The starting design is a 94-residue minibinder that lays one strand alongside a strand of its target, the bacterial peptidase S1 and S6 chymotrypsin/Hap, and rests two helices on the neighboring surface. Every structure here, and every gain, loss or tie, is computed rather than measured.

Target: MYEGIPRVVMPLGRVGPNGVNLLGTCFLLPNRGWFATASHVTENDDRNLVVLIPEEESLSNYQDTTKKDVKMINAKIIKTDPIHDTTIIEINADVNSTIKIGSLDSVSVNENVVLFGYPHANHGRKVLTSQTTTIGAKILLDNSGIKSKHAVVNIQTKPGQSGSPVFSIRNSSIVGILIGSYAPQKSGGISIGGIDPQTLHQTSHMVSAEYILRMIK

Starting design: AIALDFRLKDGDNDELDAKADEFEDALEDAEDDDDDDDDDKEEKLAEAFDDFFEALAKASDGGFVFSFALFANDDVDKLDFMKDFLREFRRRLR

Folding the sequences together gives this model.
């Protein structure tokens, strides 16, 4: 079912003078060599942008963290939609995905979804993980006067997971793109051991995958 | 170790060659000084590498592919990474 996800979901990075800094997650689109990610992952900057190609091709295989070498292909941004925080990047390779891209319109609150991404990429660990959760809410967020479809999941996610595809298990399609965790501003001024308790149990937001469909047509 | 694979576009690659030379000079400057915390030298080296990397991408027919060891808790020595990248680039041109 999801055995081939390592061939679709890949780390996105940027080459610098001390090696490669991993930025987040991207996933392969039906168009030749095109990937989607969250716009804030790239910060609208494709200088030295690279896609990392995992060696493992199946989720059932162990991912060998002792292998340090990773193949990379330079990438460039070809389209950005800052309203919906989505970006399309391109590499020169004859690869594409056959996975259906859908919309949050096709999912219900409490429906099971699964996301695939690289939660510890920003700490140099390129381990693909799977997280199953449920849709907690479907919401509209305003950005510059434009209402955008989002969903809330009641899990905390790590910065490396930004850009991860979120699948409806029932529909076998990508329905959202993980934007990241949300934490409200501290209220009341209470601190326990120097930690604001509200930052410990964040929720996460995704944007509807329909906005990617509009960019690849 | 770094493996680098690319194919240059037909024509003149003078800009790429110039950026590679500038990067090599910046590497040599950075290696000659025990005072490695000189922020000016480090910034110039980083800029020269970024300019070289960009020139390589522009000159490559369809981009380029490389492999590189991601670091563990001990950071990759940045001079080693950059020297290996330049060495593989020059080896590939020969």
């Amino acid at each position: 079912m999801y055995e081939g996800i390592p061939r679709v979901v890949m780390p996105l990075g940027r080459v610098g003078p001390n090696g490669v800094n991993l930025l987040g997650t991207c996933f392969l689109l039906p168009n030749r060599g095109w990937f989607a990610t969250a716009s804030h992952v790239t910060e609208n900057d494709d200088r030295n942008l690279v896609v990392l190609i995992p060696e493992e091709e199946s989720l059932s295989n162990y991912q060998d963290t002792t292998k340090k070498d990773v193949k990379m292909i330079n990438a460039k941004i070809i389209k950005t939609d800052p309203i919906h925080d989505t970006t399309i990047i391109e590499i020169n390779a004859d690869v594409n995905s056959t996975i259906k891209i859908g919309s949050l319109d096709s999912v219900s609150v409490n429906e099971n979804v699964v996301l695939f991404g690289y939660p510890h990429a920003n700490h140099g660990r390129k381990v693909l993980t799977s997280q199953t959760t449920t849709i907690g809410a479907k919401i509209l967020l305003d950005n510059s006067g434009i209402k955008s479809k989002h969903a809330v999941v009641n899990i905390q996610t790590k910065p490396g997971q930004s850009g991860s595809p979120v699948f409806s298990i029932r529909n076998s399609s990508i329905v959202g793109i993980l934007i990241g965790s949300y934490a409200p501003q501290k209220s009341g001024g209470i601190s326990i051991g120097g930690i604001d308790p509200q930052t410990l149990h964040q929720t996460s937001h995704m944007v509807s995958a329909e906005y990617i469909l509009r960019m690849i047509k | 170790a770094i493996a680098l694979d690319f194919r240059l576009k037909d024509g003149d690659n003078d800009e790429l060659d110039a950026k590679a030379d500038e990067f090599e000079d910046a590497l040599e400057d950075a290696e000659d000084d025990d005072d490695d915390d000189d922020d000016d030298k480090e910034e110039k080296l980083a800029e020269a590498f970024d300019d070289f990397f960009e020139a390589l991408a522009k000159a490559s027919d369809g981009g380029f592919v490389f492999s590189f060891a991601l670091f563990a808790n001990d950071d990759v020595d940045k001079l080693d990474f950059m020297k290996d990248f330049l060495r593989e680039f020059r080896r590939r041109l020969r």

Target residues are marked as such; all others are the binder's. Along the binder's second strand and the following loop, Phe64, Phe66, Phe68 and Leu70 pair backbones with target Asn74, Met72, Val70 and Lys68. From the second helix, Ala46, Phe49 and Phe53 cover target Val15, Gly16 and Pro17, while Asp50 hydrogen-bonds to target Asn48. The third helix sets Lys78, Phe81 and Met82 against the target stretch from Val15 to Gly19. Each round alters the working design, the best one so far.

Round 1. What happens with threonine in place of Asp50 and leucine in place of Lys78?

Result: The pair is computed to be unfavorable and is dropped. Threonine loses the hydrogen bond to target Asn48, while leucine still meets target Asn18. Phe81 also slips off target Val15 and Gly19, so lost packing may contribute.

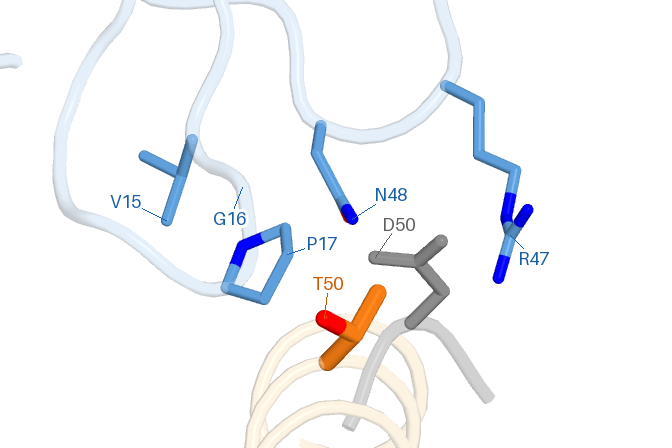
Threonine in place of Asp50 near target Val15, Gly16, Pro17, Arg47 and Asn48, with the old side chain gray, the new orange and target residues blue. Dashes in these pictures mark polar contacts in a single prediction; the text counts only contacts that most of the models share.

Round 2. What about asparagine in place of Phe53, with tryptophan in place of both Glu54 and Leu70?

Result: A far weaker binder is expected, with no reliable placement on the target. Phe53 covered target Val15 and Asn48, and Leu70 lay against target Val70. Removing a nonpolar ring while enlarging two other side chains plausibly spoils the fit.

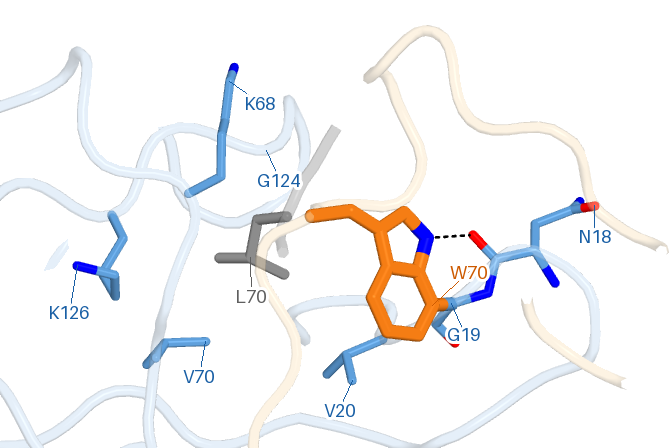
Tryptophan in place of Leu70, near target Val20, Lys68 and Val70.

Round 3. How does the design fare with tyrosine in place of Phe49 and leucine in place of Ala69?

Result: This is computed to be strongly unfavorable, and the binding geometry becomes uncertain. Tyrosine may bury a hydroxyl where Phe49 met target Val15 and Gly16, or leucine may crowd target Lys68.

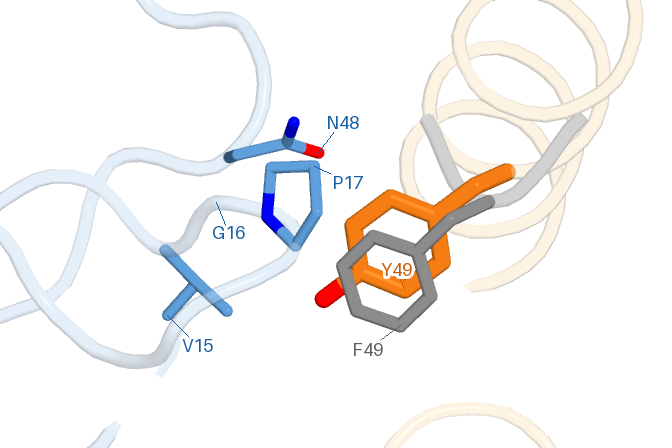
Tyrosine in place of Phe49, near target Val15, Gly16 and Pro17.

Round 4. What follows from serine in place of Phe49 and phenylalanine in place of Glu54?

Result: The variant is expected to bind much more weakly and cannot be placed with confidence. Serine is probably too small and polar to cover target Val15, and Glu54 only grazed target Asn48.

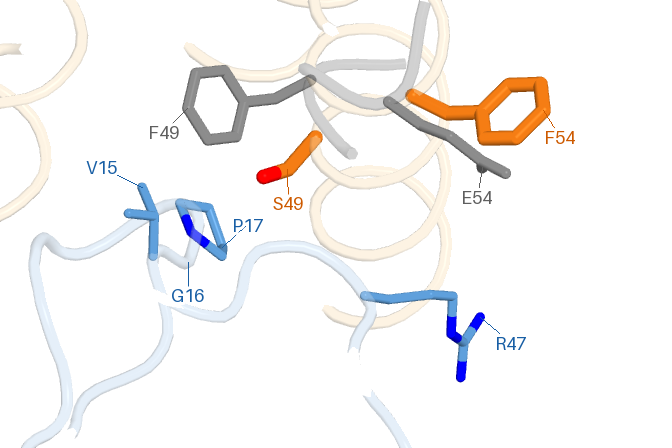
Serine in place of Phe49 and phenylalanine in place of Glu54, near target Val15 and Arg47.

Round 5. What about leucine in place of Phe64 and isoleucine in place of Phe81?

Result: The computed effect is unfavorable. Leucine preserves the contacts with target Asn74, but isoleucine makes no lasting contact where Phe81 reached target Val15 and Gly19. That loss seems to outweigh new contacts elsewhere.

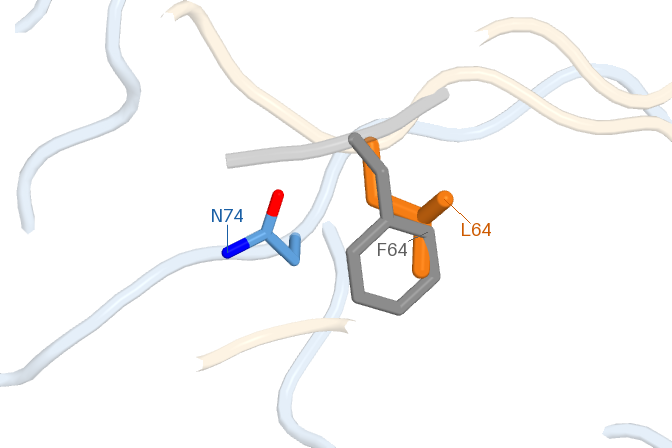
Leucine in place of Phe64, beside target Asn74.

Round 6. What comes of glycine in place of Asp50, tyrosine in place of Phe66 and methionine in place of Ala69?

Result: Together they are computed to be very unfavorable, leaving no trustworthy arrangement. Glycine has no side chain to bond with target Asn48 and may loosen the helix. Tyrosine's hydroxyl may also sit poorly among nonpolar target Val15, Val50 and Met72.

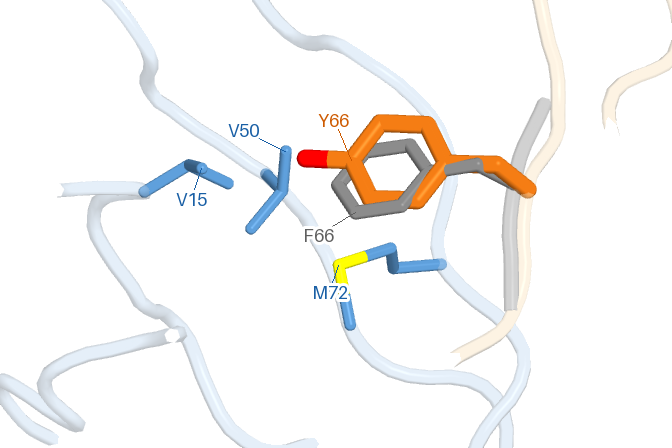
Tyrosine in place of Phe66, near target Val15, Val50 and Met72.

Round 7. What happens with alanine in place of Phe66, proline in place of Ala69 and glutamine in place of Lys78?

Result: Predicted binding is about the same, so the working design stands. Alanine keeps target Met72 but gives up target Val15 and Val50, and proline only brushes the target. Glutamine's new hydrogen bonds to target Asn18 and the backbone of target Pro17 may compensate.

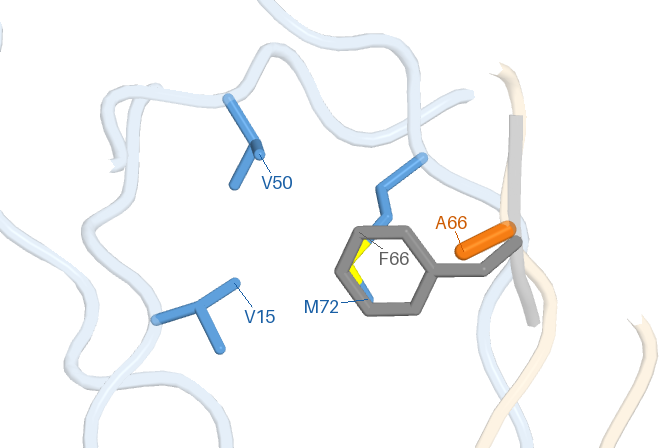
Alanine in place of Phe66, near target Val15, Val50 and Met72.

Round 8. How about asparagine in place of Gly62, phenylalanine in place of Ser67 and glutamine in place of Phe68?

Result: The expectation is a weaker binder, its position unresolved. Gly62 and Ser67 hardly engaged the target, so losing the ring against target Gly19 is one possible cause, and added bulk another.

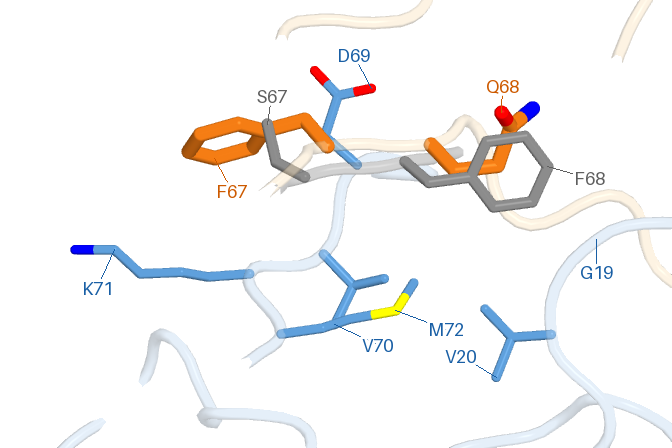
Glutamine in place of Phe68 and phenylalanine in place of Ser67, near target Gly19, Val70 and Lys71.

Round 9. What follows from asparagine in place of Asp50, aspartate in place of Phe68 and arginine in place of Lys78?

Result: The set is computed to be roughly neutral and is not kept. Asparagine retains target Asn48, and arginine target Asn18. The binder shifts, and position 68 trades its packing and backbone bond for a salt bridge with target Lys68. New loop contacts with target Val20 and Lys126 may help offset losses along the strand.

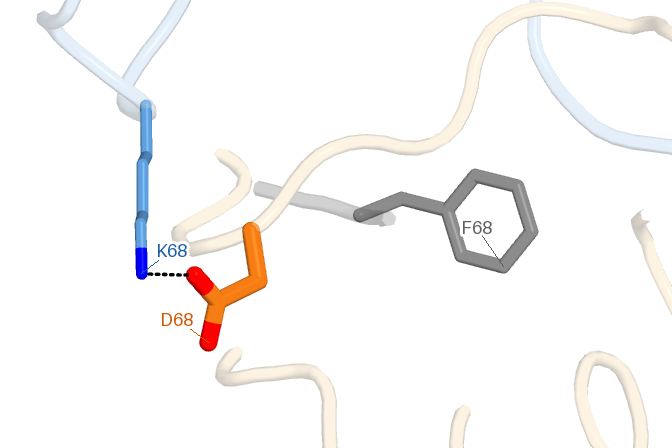
Aspartate in place of Phe68 beside target Lys68, with the old binder overlaid on the new pose.

Round 10. What about leucine in place of both Ala46 and Phe53, with lysine in place of Glu54?

Result: This is expected to be a weaker binder, without a dependable pose. Leu46 may crowd target Pro17, Leu53 may cover target Val15 less fully, and lysine brings positive charge near target Arg47.

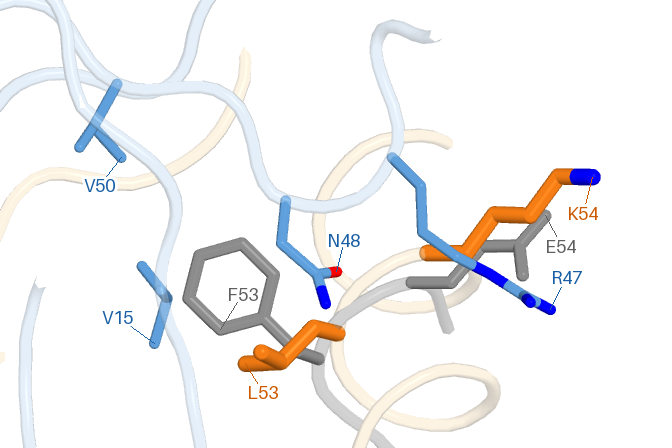
Leucine in place of Phe53 and lysine in place of Glu54, near target Val15, Arg47 and Asn48.

Round 11. What comes of histidine in place of Phe49, glutamate in place of Asp50 and leucine in place of Phe64?

Result: The combination is computed to be highly unfavorable, and no clear docking emerges. Leu64 kept its contacts in round 5, so suspicion falls on a polar ring against target Val15 or a longer acid beside target Asn48.

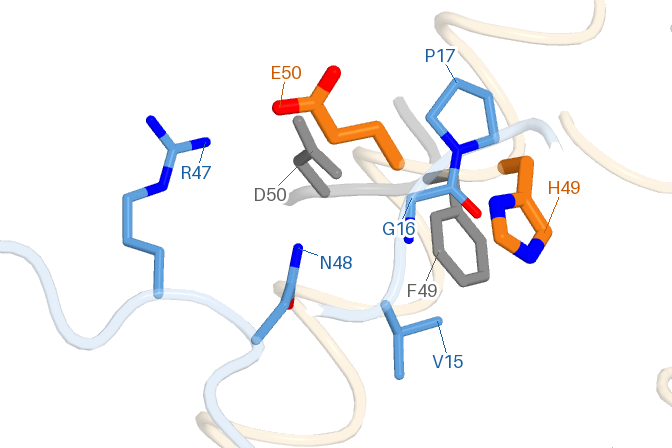
Glutamate in place of Asp50 and histidine in place of Phe49, near target Val15 and Asn48.

Round 12. What happens with aspartate in place of Phe53 and leucine in place of both Phe64 and Phe68?

Result: Far weaker binding is predicted, with the placement in doubt. Three interface rings disappear at once, but putting a charge against nonpolar target Val15 is probably the costliest part.

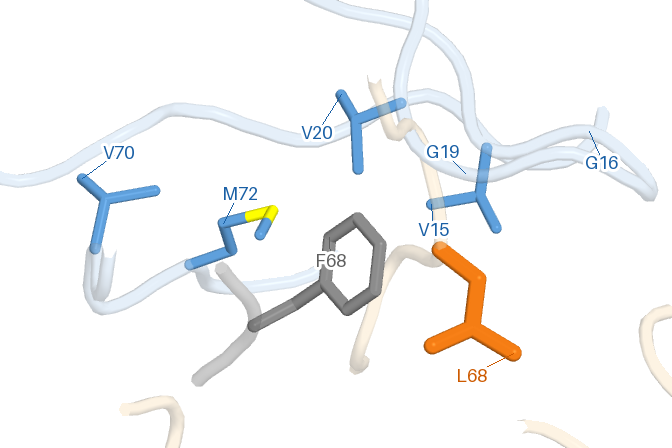
Leucine in place of Phe68 near target Val15, Gly19 and Val70, with the variant overlaid on the earlier pose.

Round 13. How does the design fare with valine in place of Phe49 and glutamine in place of Phe68?

Result: These changes are computed to be unfavorable. Valine touches target Gly16 and Pro17 but misses target Val15, and glutamine keeps the backbone bond to target Val70 but leaves target Gly19. Thinner nonpolar cover is a likely reason.

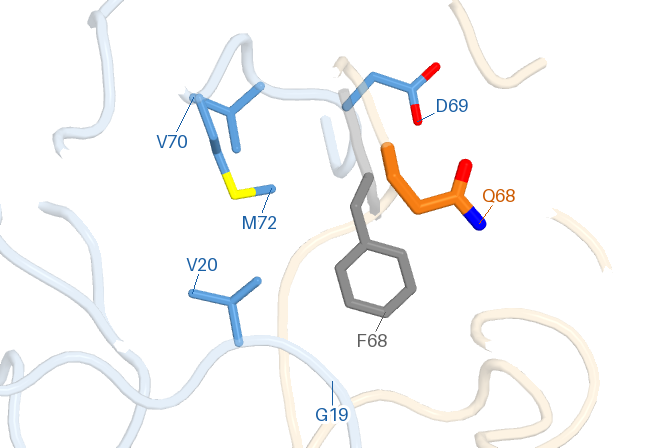
Glutamine in place of Phe68, near target Gly19, Val20 and Val70.

Round 14. What about tyrosine in place of both Phe49 and Phe68, with leucine in place of Gly62?

Result: A much weaker binder is expected, and its contacts cannot be read reliably. The original rings lay on target Val15, Gly16 and Gly19, where added hydroxyls may lack partners. The starting design remains the working design.

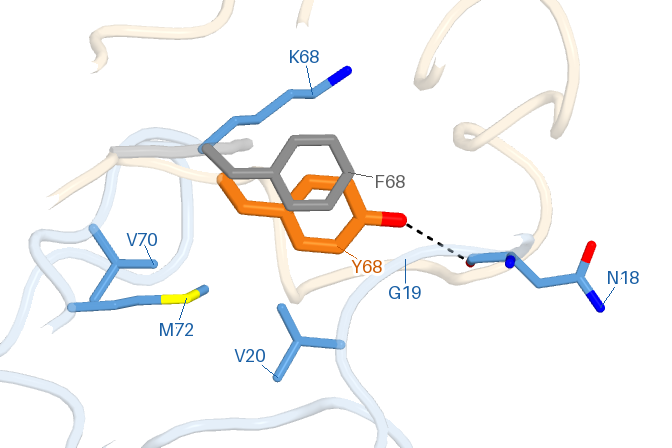
Tyrosine in place of Phe68, near target Gly19, Val70 and Met72.

Round 15. What follows from glutamine in place of Glu54 and methionine in place of Phe66?

Result: The pair is computed to be strongly favorable and enters the working design. Glutamine rests against target Arg47, whereas glutamate only skimmed target Asn48. Methionine keeps target Val50 and Met72 but releases target Val15, which Phe68 now reaches, and Phe81 moves onto target Pro17. A flexible nonpolar chain may let its neighbors settle, though neither change is tested alone.

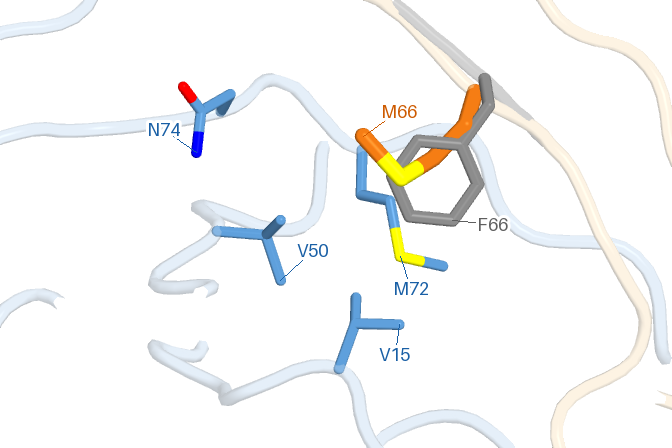
Methionine in place of Phe66, near target Val15, Val50, Met72 and Asn74.

Round 16. What happens with proline in place of both Gly63 and Ala69, and glutamine in place of Phe71?

Result: This is expected to be a stronger binder and becomes the working design. Phe71 scarcely reached target Gly124, but glutamine lies along target Asn18 to Asn21, pairing backbones with target Val20 and hydrogen-bonding to target Asn21. Pro63 settles against target Asn92, while position 69 loosens its hold on target Lys68 and Asp69. The new loop contacts, perhaps with stiffening by proline, may explain the gain.

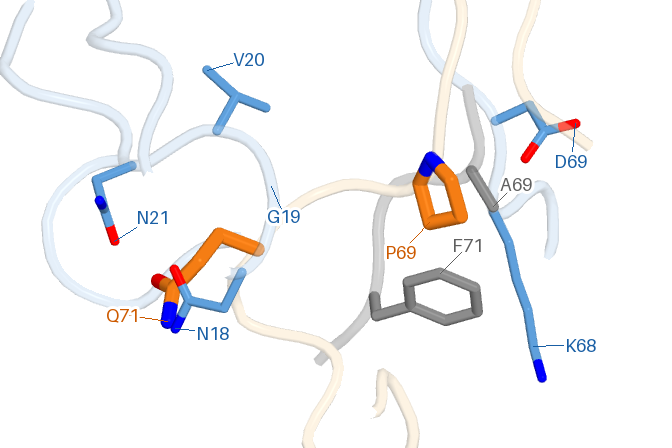
Glutamine in place of Phe71 and proline in place of Ala69 near target Val20, Asn21 and Lys68, with the old binder overlaid on the new pose.

Round 17. How about threonine in place of Ser67, with leucine in place of both Phe68 and Ala72?

Result: The computed effect is favorable, and all three are kept. Threonine, which suits strands, leans on target Asp69. Leu68 retains target Val15, Val70 and Met72 but vacates target Gly19 and Val20. Position 72 leaves target Gly124 to pair backbones with target Asn18, and Pro69 pairs with target Val20. This extended pairing may account for the improvement. Leu68 also appeared in round 12, so the company it keeps seems to matter.

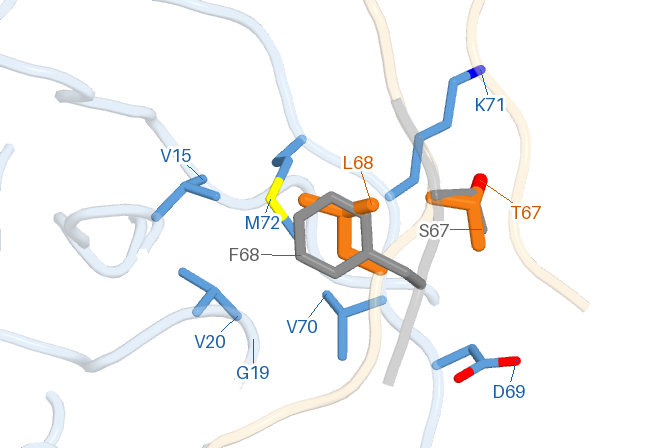
Leucine in place of Phe68 and threonine in place of Ser67, near target Val15, Asp69 and Met72.

The best design overall carries Gln54, Pro63, Met66, Thr67, Leu68, Pro69, Gln71 and Leu72. It is expected to be a far stronger binder than the start, and its interface is modelled with confidence.

Final design: AIALDFRLKDGDNDELDAKADEFEDALEDAEDDDDDDDDDKEEKLAEAFDDFFQALAKASDGPFVMTLPLQLNDDVDKLDFMKDFLREFRRRLR

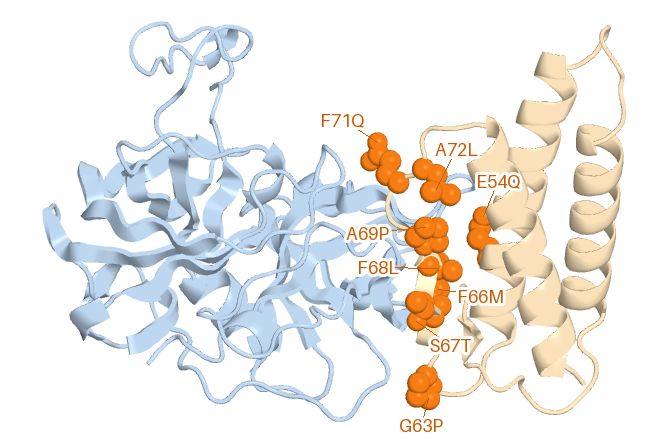
The whole final complex, with the target pale blue, the binder pale orange and side chains that differ from the start as orange spheres.

The predictions favor a binder that pairs its backbone with the target from Lys68 to Asn74 and covers target Val15 with nonpolar side chains. Phenylalanine is preferred at binder positions 49 and 53: every variant replacing either fares worse, though always alongside other changes. Aspartate or asparagine at 50 can hold target Asn48, and Phe81 reaches a target loop that isoleucine misses.

The favored combinations put glutamine at 54 beside target Arg47, methionine at 66 and leucine at 68 against target Met72, and Pro69, Gln71 and Leu72 where their backbones bond to target Val20 and Asn18. The predictions argue against polar or charged residues at 49 and 53 and, less certainly, against tyrosine at 66 or 68.